Substitutions in a minibinder against a BlaI/MecI/CopY family regulator

The starting design is a 90-residue helical minibinder lying against a BlaI/MecI/CopY family transcriptional regulator from unclassified Candidatus Bathyarchaeota. Every structure and outcome here is a computational prediction, and none comes from an assay.

Target: MCTLKLGDKNMTLTIDTAEEGFEMVLKDYQELALRYLWRLDGEGASSRDVWMQVNEDLKGGRSISRASIINFLNDMVDEGVLSYTETTGKGGHRRIYSAKYNEAEYKQYIARTVLKNLLRDFPDATRTVLKQVE

Starting binder: NQLKKDFLEILEQAYNSGFGDKKALNLEQFLADEDPELSGASEKVKSIFDQIVSKFKIAKDKKISEEKRKKLFEEMKSLISEFADELEKQ

The predicted pose of the binder on its target:
């Protein structure tokens, strides 16, 4: 597992190269959460809304805790992948999450994050390999 | 009771972090989502919830001792169990 940070934002993207597609960077429930938010097209959802939809999509295979959903959503805010608005209530602040990127833009975010850090730390090796891929 | 399990898990994460800003925020958001006023719950349920919120606000205070923070944590666990049980009865 490789952990990459993007500049001063302390954003962490972890890649498992043994997996394929979005599973390289997301657990199954996390992909379901992002796909739900992408479908809302900026309308927004609370963590409870996301939690309900993810567990419905898993259809009894297993359940995902509220803590896992909330942690993921707030990690994605810290990474700049999600944004939120707040409402205020007796119990505290309630975040309403929305996607900053659609699916295609999220793929670009992954590619940009990985390549930018590889070019920073292994510039010659990275440029050599990029010539071979093309 | 899934609510009880989720609530206790989020509280435990907050406690283990020393109610650090990130984990305290997660608990605050959970409290906002589970506010019994949103569901029209009984006055008993609302009263238990208000006690949880009150203790959470004290536990976030960085000046309290670890002993007092642990006591608040144990009290909140008990209140959360009561909260979830009373909600299930409705």
């Amino acid at each position: 597992m490789c952990t990459l940070k993007l500049g001063d934002k302390n954003m962490t993207l972890t890649i498992d190269t043994a997996e394929e597609g979005f599973e390289m960077v997301l657990k199954d429930y996390q992909e379901l959460a992002l796909r739900y938010l992408w479908r809302l097209d900026g309308e927004g959802a609370s963590s409870r809304d996301v939690w309900m939809q993810v567990n419905e999509d898993l259809k009894g295979g297993r359940s995902i805790s509220r803590a896992s959903i909330i942690n993921f959503l707030n990690d994605m805010v810290d990474e700049g992948v999600l944004s939120y608005t707040e409402t205020t209530g007796k119990g505290g602040h309630r975040r309403i999450y929305s996607a900053k990127y659609n699916e295609a833009e999220y793929k670009q975010y992954i590619a940009r994050t990985v390549l930018k850090n590889l070019l920073r730390d292994f510039p010659d090796a990275t440029r050599t390999v990029l010539k071979q891929v093309e | 009771n899934q609510l009880k399990k989720d609530f206790l898990e989020i509280l435990e994460q907050a406690y283990n972090s020393g109610f650090g800003d990130k984990k305290a925020l997660n608990l605050e958001q959970f409290l906002a989502d589970e506010d019994p006023e949103l569901s029209g719950a009984s006055e008993k349920v609302k009263s238990i919830f208000d006690q949880i919120v009150s203790k959470f606000k004290i536990a976030k205070d960085k000046k309290i001792s670890e002993e007092k923070r642990k006591k608040l944590f144990e009290e909140m666990k008990s209140l959360i169990s009561e909260f979830a049980d009373e909600l299930e009865k409705q």

Binder helix 2 supplies most of the interface, running past the target's R48, R66 and I70 to its K90–R95 stretch. Helix 1 meets target S65–A67, and helix 3 reaches target K90. Each trial is compared with the reference, meaning the best design up to that point.

Trial 1. When L31I/D35S is introduced, the predicted complex is much tighter. Both helix 2 positions actually loosen their hold, 31 on target G91 and 35 on target K90. Meanwhile, binder Q29 trades hydrogen bonds with target N74 and Y97 for the backbone of H93 and R95, and binder D33 gains one to target S47's backbone. Helix 2 may simply seat better. Both substitutions are kept.

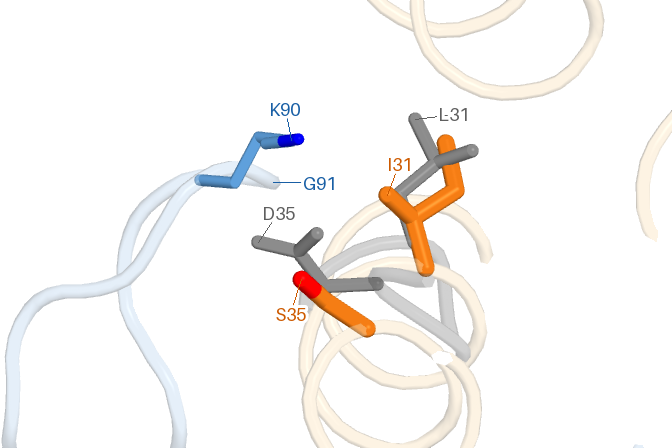
L31I/D35S beside target K90 and G91, with old side chains gray, new ones orange and target residues blue. In every panel, a dashed line is a polar contact in that particular model; only those that persist from model to model count as bonds in the text.

Trial 2. For E28Q, predicted affinity goes up. This helix 2 residue keeps its contact with target G92 and its hydrogen bond to the H93 backbone, and now touches G91 too. A neutral amide probably suits this glycine-rich stretch better than a carboxylate with no salt bridge. E28Q joins the reference.

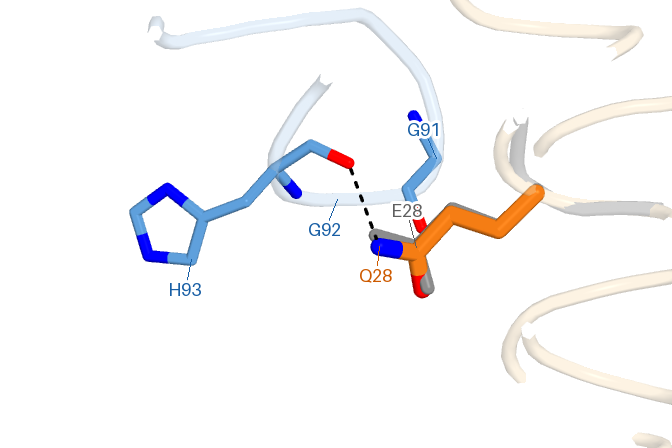
E28Q with target G91, G92 and H93.

Trial 3. With Q28E/K60P, the modelled binder holds the target far less tightly. Position 28 gives up target G91, undoing the previous gain, and position 60 loses its faint contact there. Proline lacks a backbone NH and may distort helix 3, which could account for the extra damage.

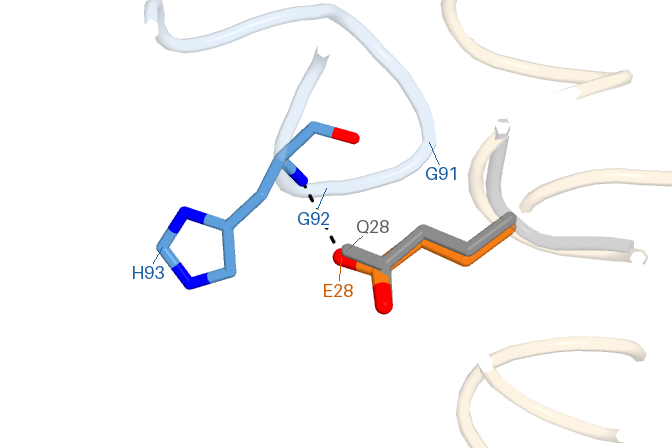
Q28E with target G91, G92 and H93.

Trial 4. E34R/F49W is predicted to be a major setback. In the reference, binder E34 pairs with target R48 and R66, and F49 on helix 3 rests against target K90. The variant yields no reliable bound arrangement. Placing arginine between two arginines plausibly causes repulsion, though the bulkier tryptophan could also contribute.

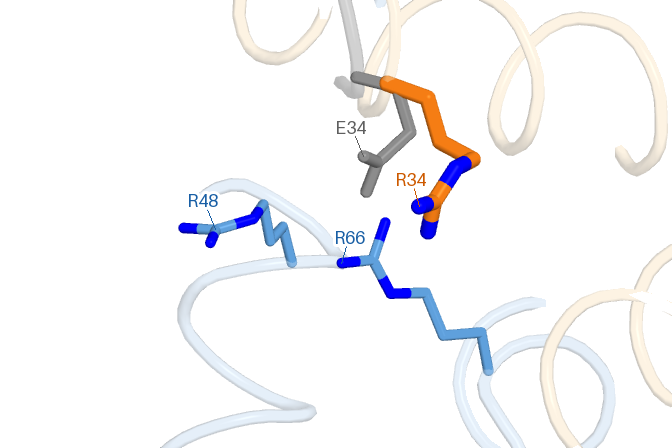
E34R with target R48 and R66.

Trial 5. The computed verdict on E37D/F49L is a large loss. The shorter acid on helix 2 keeps its salt bridge to target R48 but no longer lies against that side chain. Leucine still meets target K90, while binder Q28 and Q29 each lose contacts. Either substitution could be responsible.

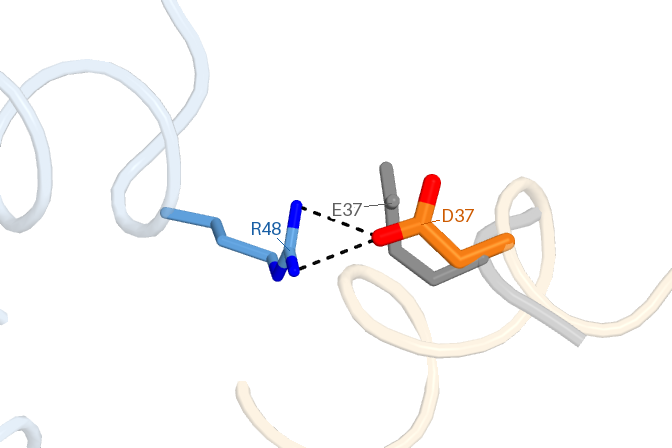
E37D with target R48.

Trial 6. Built into the reference, D33M/E37D/F49V sharply loosens predicted binding. Binder D33 hydrogen-bonds to target S47 and the S47/R48 backbone, and forms a salt bridge with R94. Methionine fills the space but makes none of those bonds. D37 again keeps only its salt bridge, and valine hardly reaches target K90, so there are several suspects.

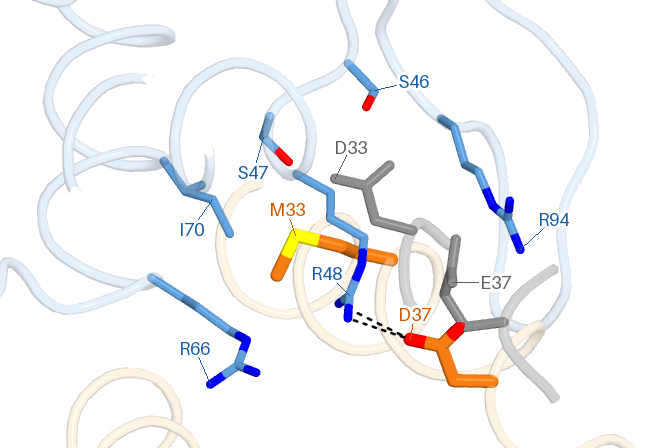
D33M/E37D near target S47, R48, R66 and R94.

Trial 7. When F49E is introduced, the modelled complex is weaker. Glutamate touches target K90, as phenylalanine does, but forms no salt bridge, and binder Q29 and F30 both lose target I70. The phenyl ring may fit particularly well here and help position the helices. An acid near a lysine is not automatically useful.

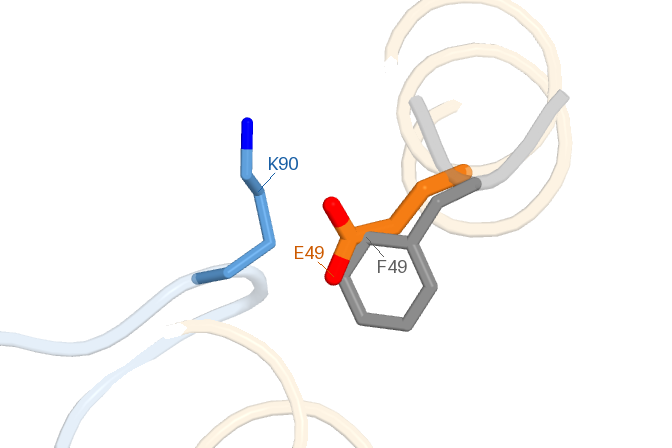
F49E with target K90.

Trial 8. For D6W/I10V/S35Q, predicted affinity drops steeply. On helix 1, tryptophan extends position 6's contacts from target R66 to W51 and S65, while valine keeps A67. Q35 adds a hydrogen bond to target K90's backbone. These richer contacts don't explain the loss, although removing an acid beside target R66 may matter.

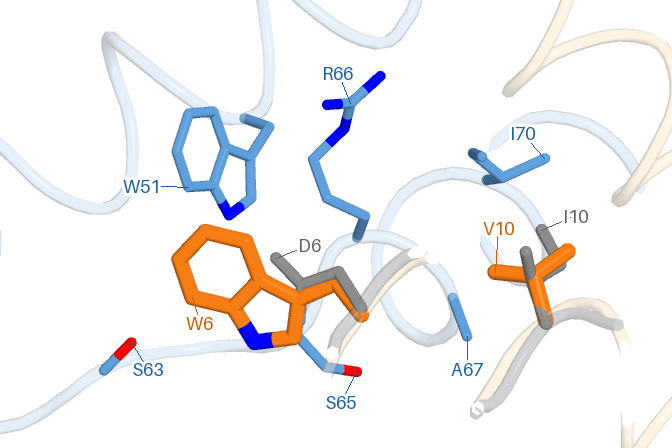
D6W/I10V near target W51, S65, R66 and A67.

Trial 9. With K22H/F30K/F49Y, the binder is expected to bind far less tightly. The model finds no convincing placement for it. The substitutions remove the lysine that pairs with target D75 and D78, swap the ring covering target R66 and I70 for a positive charge, and add a hydroxyl near target K90. F30K looks chemically harshest, but it is not tested alone.

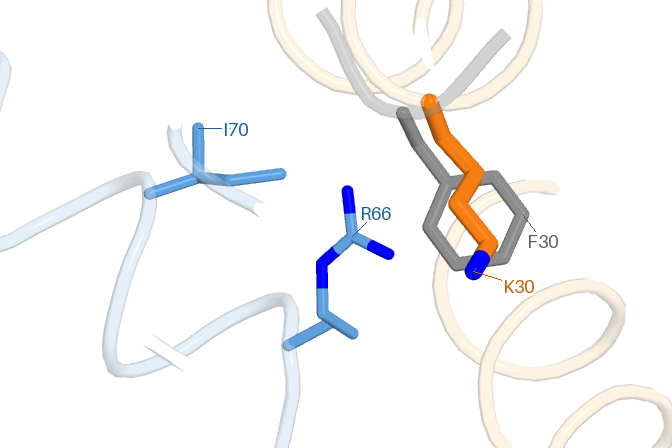
F30K with target R66 and I70.

Trial 10. E34K is likely a serious setback. The salt bridges to target R48 and R66 both vanish, and lysine finds no lasting partner. This single substitution supports the reading of trial 4, that the arginine pair favors a negative charge at binder position 34.

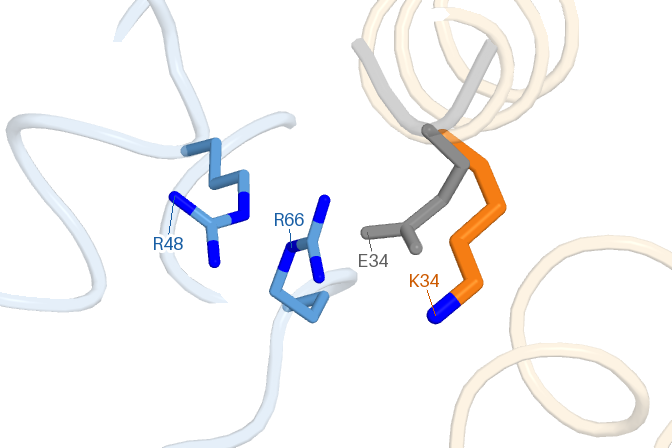
E34K with target R48 and R66.

Trial 11. The computed verdict on Q2R/K23M/S35D is a gain. Position 2 on helix 1, previously without a stable contact, now hydrogen-bonds to target I64's backbone. The restored D35 forms a salt bridge with target K90, and binder K60 bonds to target G91's backbone. These additions seem to outweigh losing position 23's hydrogen bond to target N71 and binder K22's pairing with target D78. All three substitutions carry forward, with the credit unresolved.

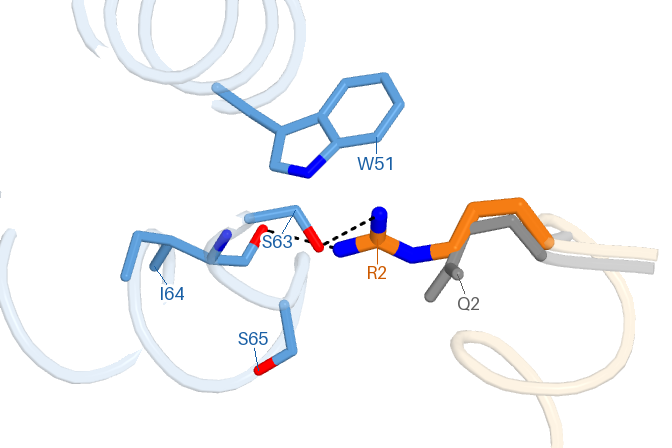
Q2R near target W51, S63, I64 and S65.

Trial 12. Added to the new reference, D6N/A32G/F56M greatly weakens predicted binding. N6 still touches target R66, but without a charge. Glycine removes the helix 2 methyl group that sits against target R94, and methionine on helix 3 only grazes G91 where phenylalanine makes firm contact. Poorer packing and a more flexible helix are both plausible causes.

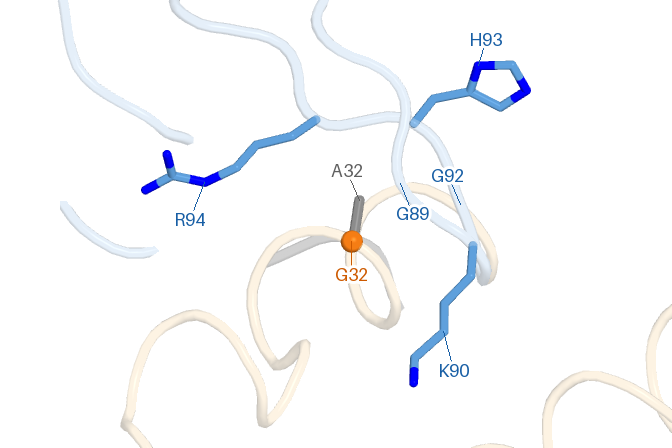
A32G near target G92, H93 and R94.

Trial 13. When D50M is introduced, the predicted complex is about as tight as before. Helix 3 exchanges a salt bridge to target K90 for nonpolar contact with it, and binder Q28 shifts its hydrogen bond from target H93 to G91. That salt bridge seems replaceable, perhaps because binder D35 supplies another. The reference keeps D50.

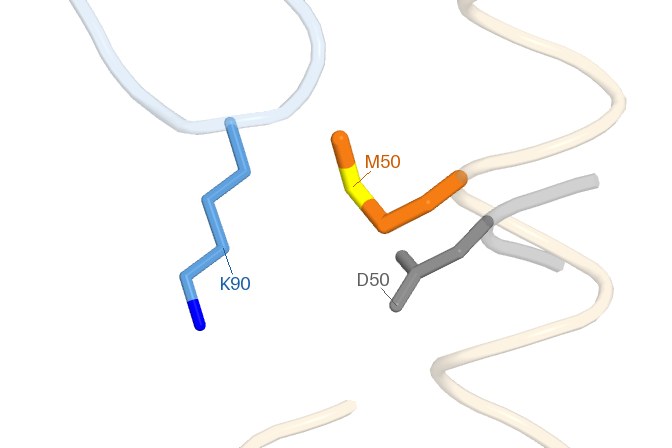
D50M with target K90.

Trial 14. For F56K, predicted affinity goes down. Lysine loses the ring's contact with target G91, and binder Q28, I31 and D35 also lose packing against target K90 or G91. Glycine leaves its backbone exposed, so a flat ring probably covers it better than a flexible, charged chain.

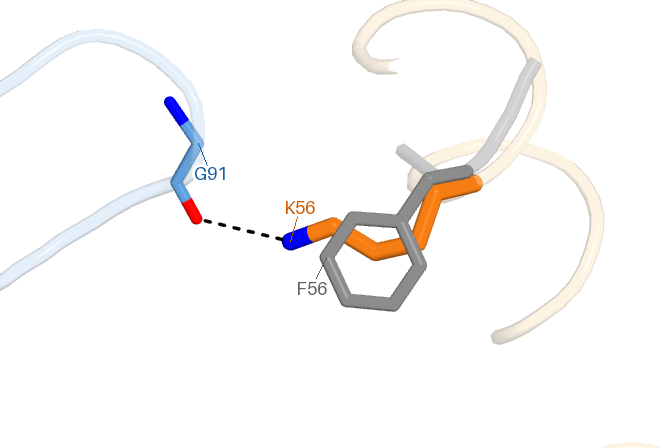
F56K with target G91.

Trial 15. With D33E/E66K, the modelled binder holds the target less tightly. E33 retains the hydrogen bonds to target S47 and R48, but its salt bridge moves from target R94 to R66. The binder's own position 66, on helix 4, has no regular target contact either way. The longer acid is the likelier cause, though an added positive charge could also hurt against this basic surface.

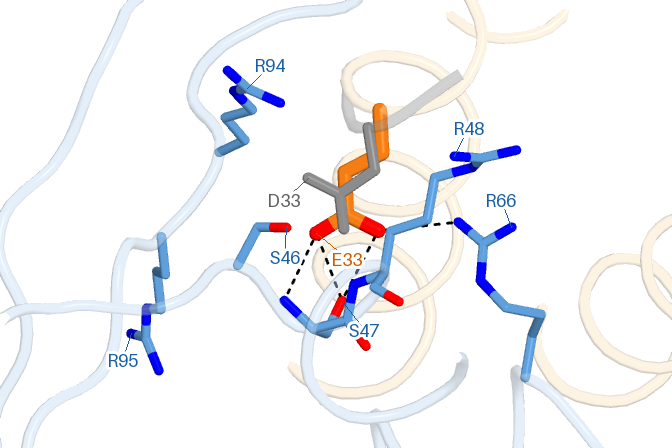
D33E near target S47, R48, R66 and R94.

Trial 16. L25Q/N26W is predicted to be a large setback. On helix 2, glutamine only brushes target R95, which leucine leans against. Tryptophan touches target I70 and N71 but loses asparagine's hydrogen bonds to N71 and N74. Binder Q29 also gives up its bonds to the target H93 and R95 backbone, suggesting that the bulky ring shifts the helix.

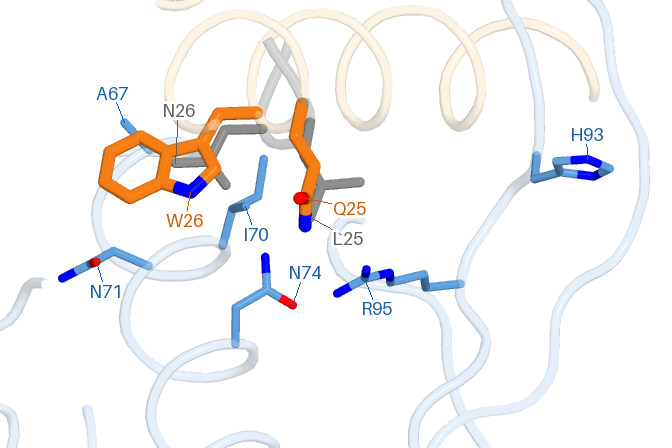
L25Q/N26W near target I70, N71, N74 and R95.

The best design comes from trial 11 and carries Q2R/K23M/E28Q/L31I, with position 35 back to aspartate. It is predicted to bind much better than the start, with a confidently modelled interface.

Final binder: NRLKKDFLEILEQAYNSGFGDKMALNLQQFIADEDPELSGASEKVKSIFDQIVSKFKIAKDKKISEEKRKKLFEEMKSLISEFADELEKQ

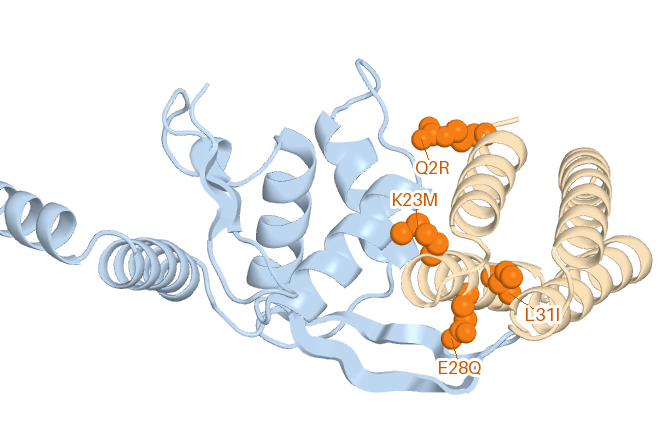
The final complex, with the target pale blue, the binder pale orange and side chains that differ from the start as orange spheres.

For this target, the predictions favor a helix 2 that presents acids to the arginines: E34 for target R48 and R66, the short D33 for S47 and R94, and E37 for R48. They also favor neutral hydrogen bonders, with binder N26 facing target N71 and N74, and Q28 and Q29 facing the backbone around H93. Nonpolar binder residues complete the fit: F30 on target R66 and I70, L25 on R95, A32 on R94, I31 and F49 on K90, and F56 on G91. At the edges, the best design has binder R2 reaching target I64 and D35 pairing with K90, while position 50 accepts aspartate or methionine.

The clearest things to avoid, each predicted from a single substitution, are lysine at binder position 34 or 56 and glutamate at 28 or 49. Proline at 60, glycine at 32, lysine at 30 and tryptophan at 6 or 26 also look unfavorable, but that evidence comes only from combined substitutions.